# Two Helices on a Winged Helix-Turn-Helix Surface

## The surface under the binder

The surface covered here belongs to a winged helix-turn-helix transcriptional regulator from Bacillota, or possibly one domain of it. Proteins of this family typically bind DNA. The binder is a small protein that lays two helices, helix 1 and helix 2, against the target.

Target sequence: MRIGTEKRRRKFGEGTEKNRHIELNDTQKRILNFLSDDPNLSAVRLAEQLGISSRNVEKNIKKLKEYGILIRHGSPKNGYWEIVVEN

Starting design: QQRRRRAGRGRRERRARARAARFLRLLLRSERASRIYNELQEFFERMLQQTSDPERKRRIQRNLRRLRRNYRRQMRRAEAEAAAQ

The predicted pose of the binder on its target:
């Protein structure tokens, strides 16, 4: 039931710039994969696991938050990430 | 007689346009949310196919369930807002 309710085609969104395509890059996908496995990971820990700088991780997390895909819960130090759909 | 009718007609037309604009914004917001949900659902489903660790599979499935609940809640809110138009 719930999976089938969103089988509508994307035709309703065509013709407006506000429905721009969201395309995740490889770094963003890797971040989501790690966070889906361990939502408590910090940007520093993610950077270590990805082999990239903390600044690069923070930049990509900011983009994921702007897309409405990530929400931070709790404090900056002791919080966790949730993967969502923000409208 | 026509002058009075024109003034009343203009006010009603402005309110109707405002109502239509609000309804259209709600529809576009819902379409964007549906597109995001579909992308994330496909992403997690691909991860499930590529993951052999049972514990990681359970965590991904849990994330999918939370994502679905979050999405349904947002769609119900959008429907309620549209019905209030």
């Amino acid at each position: 039931m719930r999976i089938g309710t969103e089988k509508r085609r994307r035709k309703f969104g065509e013709g407006t710039e506000k429905n721009r395509h969201i395309e995740l890059n490889d770094t963003q996908k890797r971040i989501l994969n790690f966070l889906s496995d361990d939502p408590n990971l910090s940007a520093v820990r993610l950077a270590e696991q990805l082999g990239i700088s903390s600044r690069n991780v923070e930049k990509n997390i900011k983009k994921l938050k702007e897309y409405g895909i990530l929400i931070r819960h709790g404090s900056p130090k002791n919080g966790y990430w949730e993967i969502v759909v923000e409208n | 007689q026509q002058r009075r009718r024109r003034a009343g007609r203009g006010r009603r037309e402005r309110r109707a346009r405002a109502r239509a604009a609000r309804f259209l914004r709600l529809l576009l917001r819902s379409e964007r949310a549906s597109r995001i949900y579909n992308e994330l659902q496909e992403f997690f489903e691909r991860m499930l196919q590529q993951t052999s660790d049972p514990e990681r599979k359970r965590r991904i499935q849990r994330n999918l369930r939370r994502l679905r609940r979050n999405y349904r809640r947002q769609m119900r809110r959008a429907e309620a807002e549209a019905a209030a138009q």

The middle of the site is hydrophobic: target residues Ile22, Ile69, Ile83, Val84 and Val85 meet binder residues such as Ile36, Leu40 and Leu67. To one side lie the target's Lys29, Leu32 and Asn33, under the binder's Phe43 and Met47. Beyond them, the target's Ser36 and Asp37 face polar and charged side chains of helix 2, among them Arg56, Arg59 and Asn63. At the opposite end, the target's chain finishes at Asn87, near the binder's Arg29 and Gln74.

Every structure and every effect on binding described here is computed; these are plausible estimates, and none has been measured. Each mutant is built on the template, the best design so far, and its edits carry forward only if predicted binding improves.

## The target's last residues and Asp37

The first mutant carries R72L/Q74A, both in helix 2. Predicted binding is unchanged, and the template stays as it is. Arg72 has no steady contact with the target, and neither does Leu72. Gln74 packs against the target's Asn87, while the smaller Ala74 packs against Glu86 instead. One modest contact replaces another, which probably accounts for the flat result.

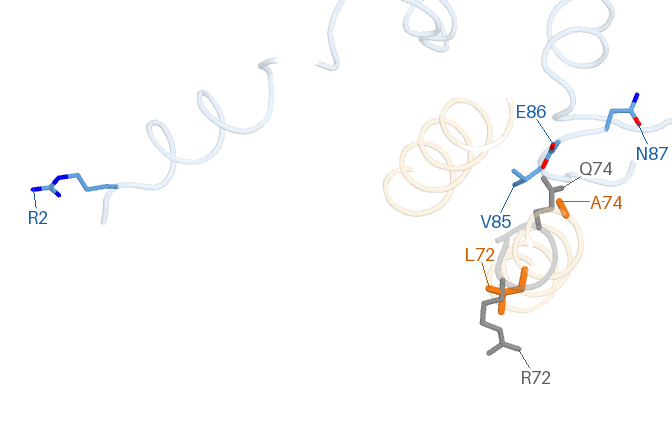
R72L/Q74A near target residues Val85, Glu86 and Asn87, with the old side chains in gray, the new ones in orange and the target's residues in blue. These views use one predicted model apiece and draw its polar contacts as dashes; the text counts only contacts that most of the models share.

The next mutant pairs R35M in helix 1 with R59A in helix 2. Predicted binding is reduced, so neither edit is kept. In the template, Arg35 makes no steady contact, but Arg59 forms a salt bridge with the target's Asp37 and hydrogen-bonds to its backbone. The mutant's position on the target is not predicted with confidence, so its new contacts cannot be read. Alanine has neither charge nor polar group to offer Asp37, and that loss is a likely contributor.

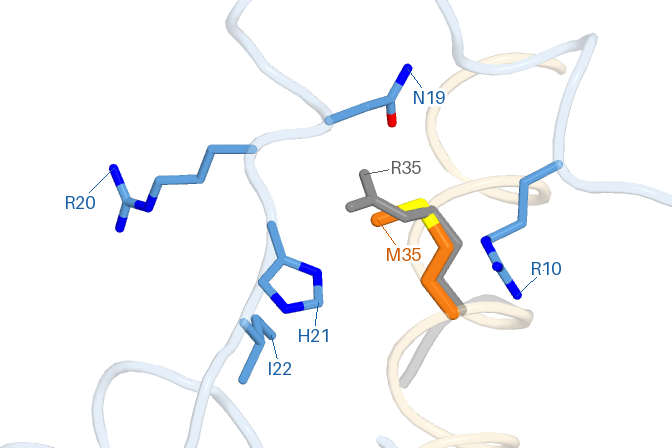
R35M, with the variant laid onto the earlier design's pose, near target residues Asn19, His21 and Ile22.

## The hydrophobic middle and its borders

L40V in helix 1 is combined with N70A in helix 2. The predicted effect is negative, and the template is retained. Leu40 sits over the target's Ile69 and Ile83; Asn70 packs on Val84 and hydrogen-bonds to the backbone of Val85. Again the mutant's placement is uncertain. Both new side chains are smaller, and alanine cannot make the hydrogen bond, so lost contact is a reasonable suspicion, though the pair does not show which edit matters more.

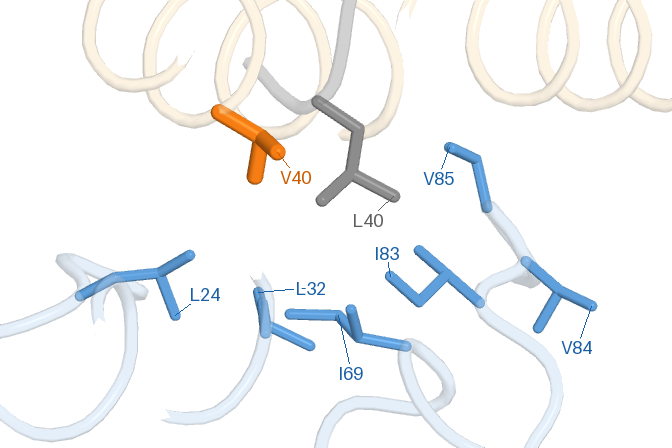
L40V near target residues Ile69, Ile83 and Val85.

E31W/I36L changes two positions in helix 1. This mutant is predicted to bind less well than the template, which stands. Glu31 has no steady contact to lose, whereas Ile36 packs against the target's Ile22 and Val85. Leucine is as hydrophobic as isoleucine but differently shaped, and tryptophan is far bulkier than glutamate. Without a dependable pose for the mutant, the contacts do not say which change is at fault.

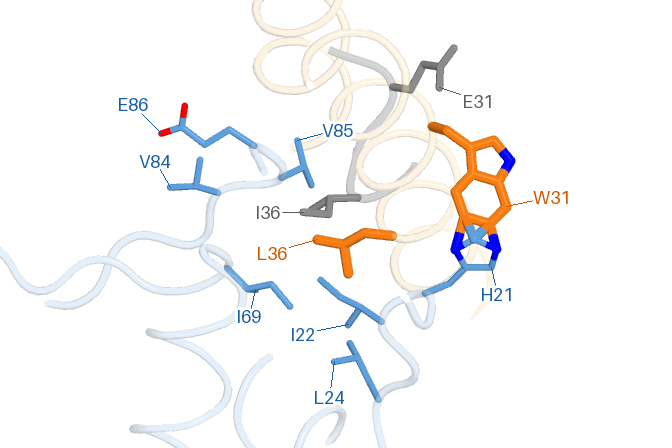
E31W/I36L near target residues Ile22, Ile69 and Val85.

R25E in helix 1 is joined by I60L in helix 2. Predicted binding is improved, and both edits enter the template. Residue 25 has no steady contact with the target as arginine or as glutamate. Ile60 has none either, while Leu60 just reaches the target's Ser36. So slight a touch hardly explains the gain, and its source remains open.

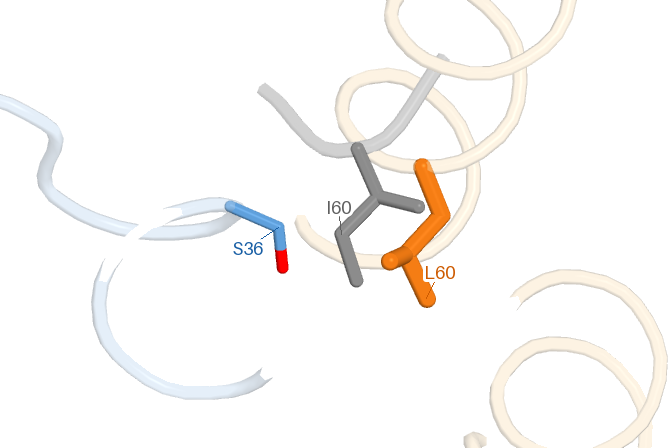
I60L near target residue Ser36.

L40V returns on the new template, this time with E42D, also in helix 1. The mutant is predicted to bind more weakly, and the template does not change. Val40 keeps its packing on the target's Ile69 but loses Ile83, consistent with a side chain that is too short to cover both. Glu42 only grazes His21, and Asp42 has no steady contact. Elsewhere, the binder's Leu67 exchanges Val85 for Ile83, and Glu39 gains a salt bridge with Lys29, which evidently does not make up the difference.

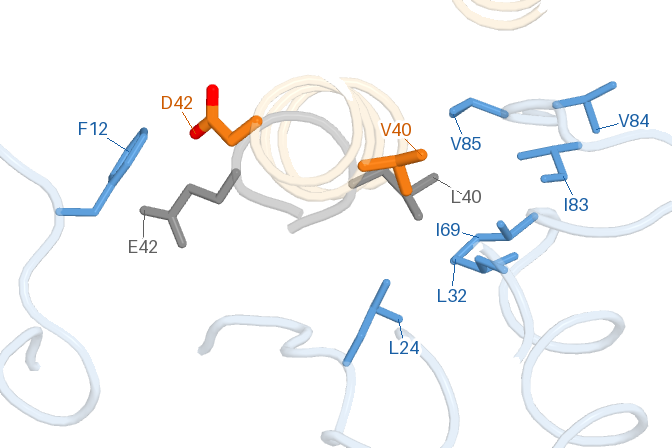
L40V/E42D near target residues Leu24, Ile69 and Ile83.

## Helix 1 over Ile22, Leu24 and Lys29

R32I/E39K/E42N/F43L places four edits along helix 1. Predicted binding is reduced, and none is adopted. In the template, Arg32 hydrogen-bonds to the backbone of the target's Tyr67, Glu39 packs on Ile22 and Leu24, and Phe43 covers Lys29, Leu32 and Asn33. In the mutant the binder sits differently: Ile32 packs on Leu32 and Ile83, Lys39 on Asp37 and Pro39, and Leu43 only brushes Asn40. Asn42 loses the faint contact with His21. Giving up the large aromatic ring of Phe43 may be part of the cost, but the shifted pose prevents a position-by-position account.

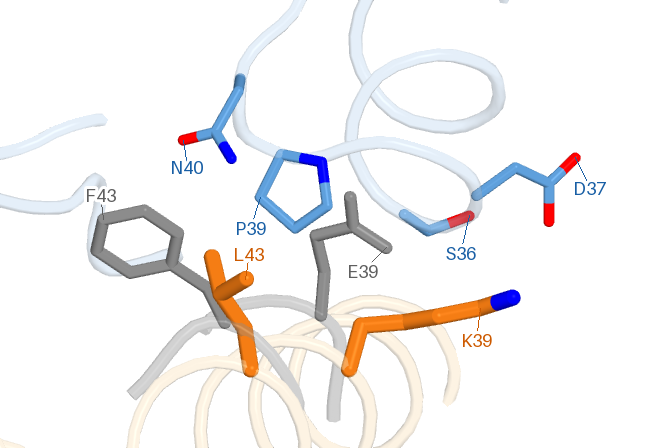
E39K/F43L, with the old binder laid onto the new pose, near target residues Asp37, Pro39 and Asn40.

E39I in helix 1 is tested with Q74N in helix 2. Predicted binding is greatly improved, and the pair becomes part of the template. Residue 39 packs on the target's Ile22 and Leu24 both before and after, but a charged side chain has given way to a hydrophobic one, a better match for those two neighbors. Asn74 keeps its packing on Asn87 and adds a hydrogen bond to the backbone of Val85, where Gln74 made only light contact. Either change could help; the mutant does not separate them.

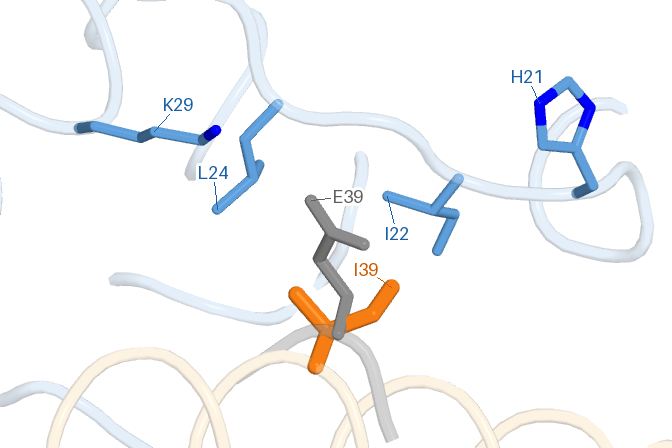
E39I near target residues Ile22, Leu24 and Lys29.

## The outer turns of helix 1

A7M/A33L enlarges two alanines in helix 1. Predicted binding is unchanged, and the template remains. Residue 7 has no steady contact in either form. Ala33 lightly touches the target's Val85, while Leu33 packs on both Val85 and Glu86. The binder's Leu67 also gains Ile83, but its Ile36 loses Ile22. That loss may offset the added packing.

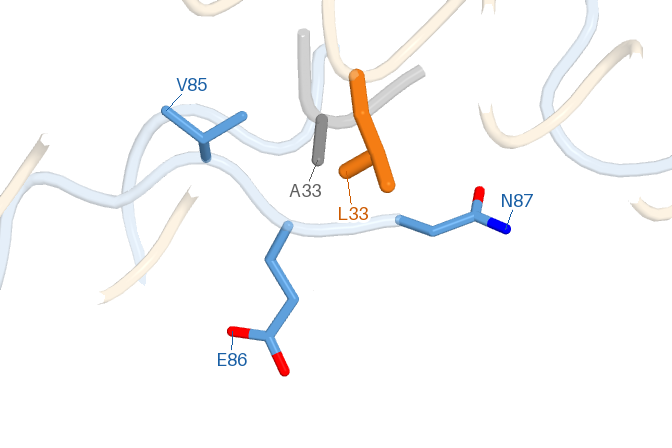
A33L near target residues Val85, Glu86 and Asn87.

Q2L/A21E alters two more positions in helix 1. The predicted effect is neutral, and the edits are set aside. Neither position has a steady contact with the target before or after the change, so a flat result is what the contacts would suggest.

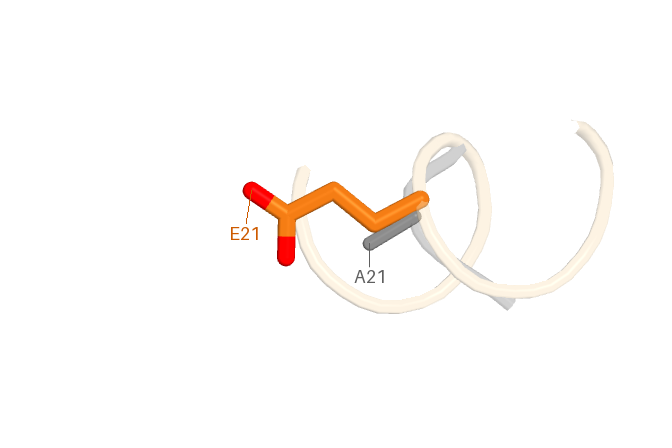
A21E, with the old binder laid onto the new pose; no target residue is close enough to be drawn.

R29Q/A33L/R35I in helix 1 is combined with R66N in helix 2. This mutant is predicted to strengthen binding, and all four edits join the template. Gln29 now packs on the target's Asn87, where Arg29 had no steady contact in the preceding template. Leu33 packs on Val85, Glu86 and Asn87, and Ile35, replacing an arginine without steady contact, packs on Asn19. The binder's Leu67 also gains Ile83. Against this, Asn66 gives up the salt bridge of Arg66 with the target's Glu82. The added packing plausibly outweighs that loss, but no single edit can claim the gain.

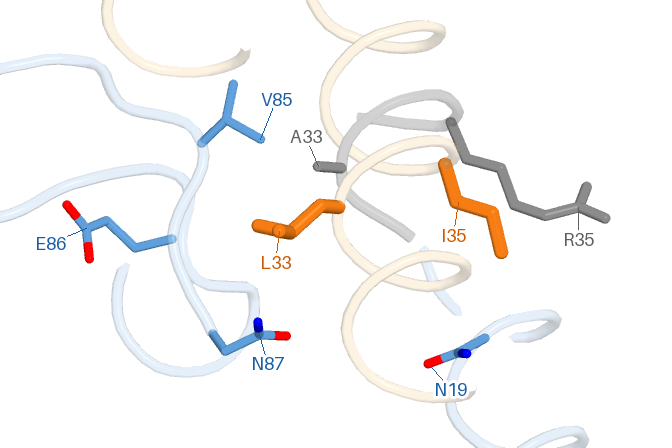
A33L/R35I near target residues Asn19, Val85, Glu86 and Asn87.

## Both helices, from Thr16 to Val85

E31H/I36T/Y37N/N63Q spans both helices. Predicted binding is reduced, and the template holds. Ile36 and Tyr37 both pack on the target's Val85; Thr36 packs on Ile69 instead, and Asn37 makes only light contact with Val85. His31 trades a faint touch on Asn19 for one on Arg20 while keeping Thr16. Gln63 preserves the hydrogen bond to the backbone of Ser36 and even packs on that residue. Leu67 loses its hold on Ile83. Replacing hydrophobic and aromatic side chains with smaller polar ones beside Val85 is the likeliest weakness, though four edits are in play.

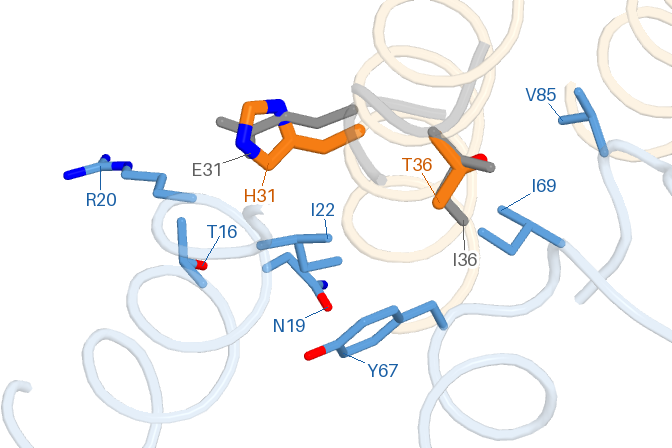
E31H/I36T near target residues Thr16, Ile69 and Val85.

L28F/I39V changes two hydrophobic residues of helix 1. Predicted binding is unchanged, and the template is kept. Leu28 packs on the target's Phe12, whereas Phe28 lightly touches Thr16 and Asn19. Val39 retains the packing on Ile22 and Leu24, and the backbone of the binder's Gln29 gains a hydrogen bond to Asn87. Valine is still hydrophobic, which may be why position 39 tolerates it.

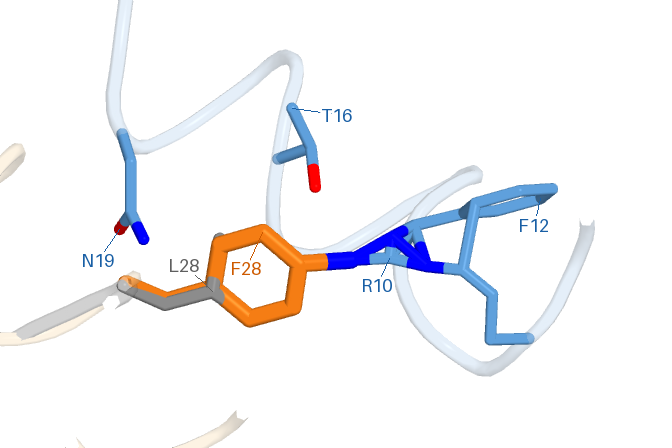
L28F near target residues Phe12, Thr16 and Asn19.

R32Y in helix 1 is paired with R59V in helix 2. Predicted binding is greatly reduced, and the template is unaltered. Arg32 hydrogen-bonds to the target's Asn19 and to the backbone of Glu66 and Tyr67, and also packs on Asn19; Arg59 holds a salt bridge with Asp37. The mutant has no reliable placement, so its own contacts are unknown. Both edits remove positive charge, and valine cannot pair with Asp37, so the loss of these polar anchors is a plausible cause.

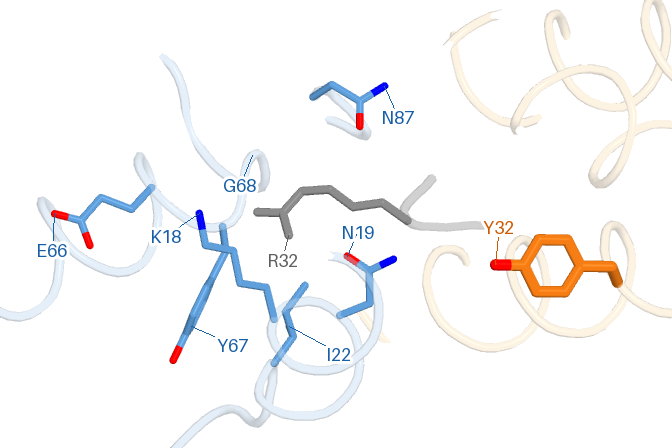
R32Y, with the variant laid onto the earlier design's pose, near target residues Asn19, Glu66 and Tyr67.

I39L/M47K in helix 1 is joined with R59I/L60M in helix 2. The predicted effect is negative, and the template stays. Leu39 still packs on the target's Ile22 and Leu24. Lys47 gives up Met47's packing on Asn33 for hydrogen bonds to Asn33 and Ser36 and a salt bridge with Asp37. Meanwhile, the binder's Arg56 loses its own hydrogen bonds to Asn33 and Ser36, and Ile59 loses the salt bridge with Asp37. Met60 merely touches Asp37, as Leu60 did Ser36. The lysine seems to replace existing polar contacts more than it adds to them.

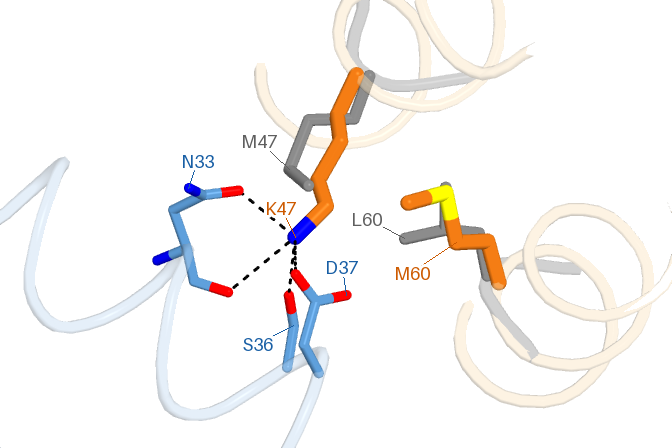
M47K/L60M, with the old binder laid onto the new pose, near target residues Asn33, Ser36 and Asp37.

L40N in helix 1 is combined with N63K in helix 2. Predicted binding drops sharply, and neither edit is retained. Leu40 packs on the target's Ile69 and Ile83, and Asn63 hydrogen-bonds to the backbone of Ser36. No trustworthy pose shows what replaces those contacts. A polar side chain among isoleucines is a poor chemical match, which probably contributes, but the lysine may matter too.

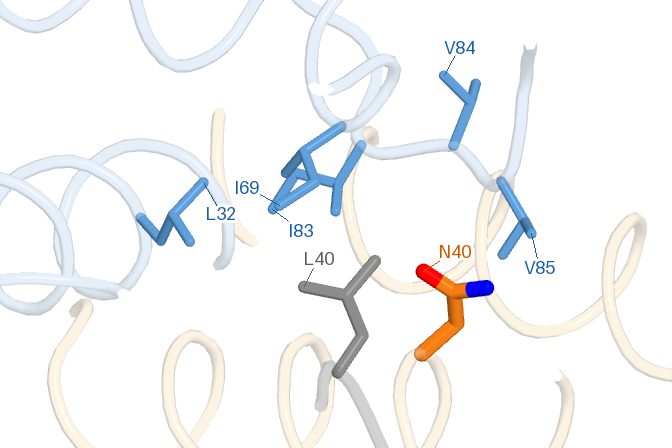
L40N, with the variant laid onto the earlier design's pose, near target residues Ile69, Ile83 and Val85.

R22Y in helix 1 accompanies L67Q in helix 2. The mutant is predicted to weaken binding, and the template is left alone. Residue 22 has no steady contact in either form, which points toward position 67. There, Leu67 packs on the target's Ile83, Val84 and Val85, while Gln67 only skims Ile83 and Val85. The binder's Phe43 also loses its packing on Leu32 and Asn33. A polar side chain probably suits this hydrophobic strand less well.

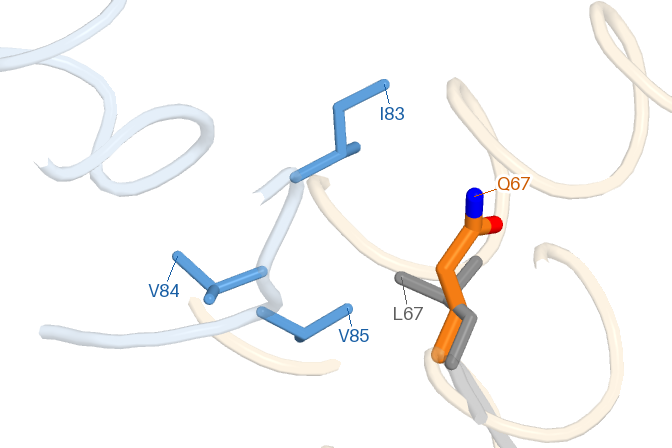
L67Q near target residues Ile83, Val84 and Val85.

## The assembled interface

The best design combines R25E/I60L, E39I/Q74N and R29Q/A33L/R35I/R66N. Its predicted binding is far better than that of the starting design, and its modelled interface is confident.

Final design: QQRRRRAGRGRRERRARARAARFLELLLQSERLSIIYNILQEFFERMLQQTSDPERKRRLQRNLRNLRRNYRRNMRRAEAEAAAQ

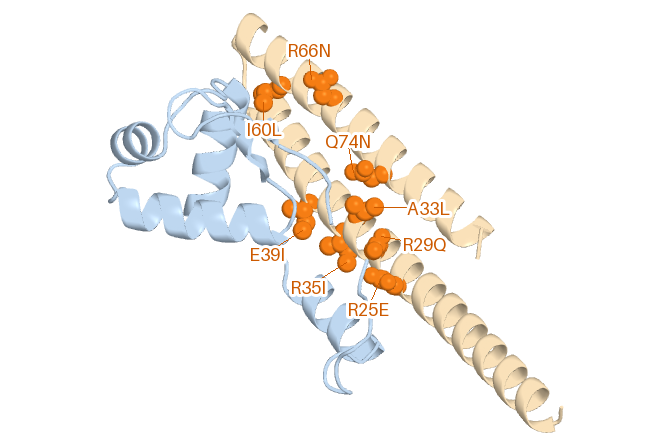
The whole final complex, with the target in pale blue, the binder in pale orange and the side chains that differ from the start as orange spheres.

## What this target wants from a binder

The predictions favor a hydrophobic core on helix 1. Position 40 has the most consistent record: leucine covers the target's Ile69 and Ile83, and both valine mutants and the asparagine mutant are predicted to be worse, though always with a second edit present. Position 36 favors isoleucine over the leucine and threonine tried, again in combinations. At position 39, facing Ile22 and Leu24, isoleucine accompanies a large gain and valine appears equivalent; lysine and leucine occur only in weaker mutants with several other edits.

Leucine at position 67 of helix 2 suits Ile83, Val84 and Val85, and glutamine there is best avoided. Phe43 and Tyr37 appear worth keeping for their aromatic packing, although neither was tested alone. Near the target's last residues, Leu33 adds contact, but its benefit depends on context: it is neutral in one mutant and part of a gain in another.

Around this core, the predictions favor specific polar anchors. Arg59 faces Asp37, and all three mutants that replace it with an uncharged side chain are predicted to be weaker. Arg32 reaches Asn19 and the backbone of Glu66 and Tyr67; isoleucine and tyrosine both fare worse there, in company with other edits. Asn63 serves the backbone of Ser36, and Asn74 that of Val85.

The pattern to avoid is a polar side chain over the isoleucines and valines, or an uncharged one opposite Asp37. Positions without steady contact, such as 2, 7 and 72, offer little to gain by these predictions. The R25E/I60L gain is a reminder that contacts alone do not explain every result.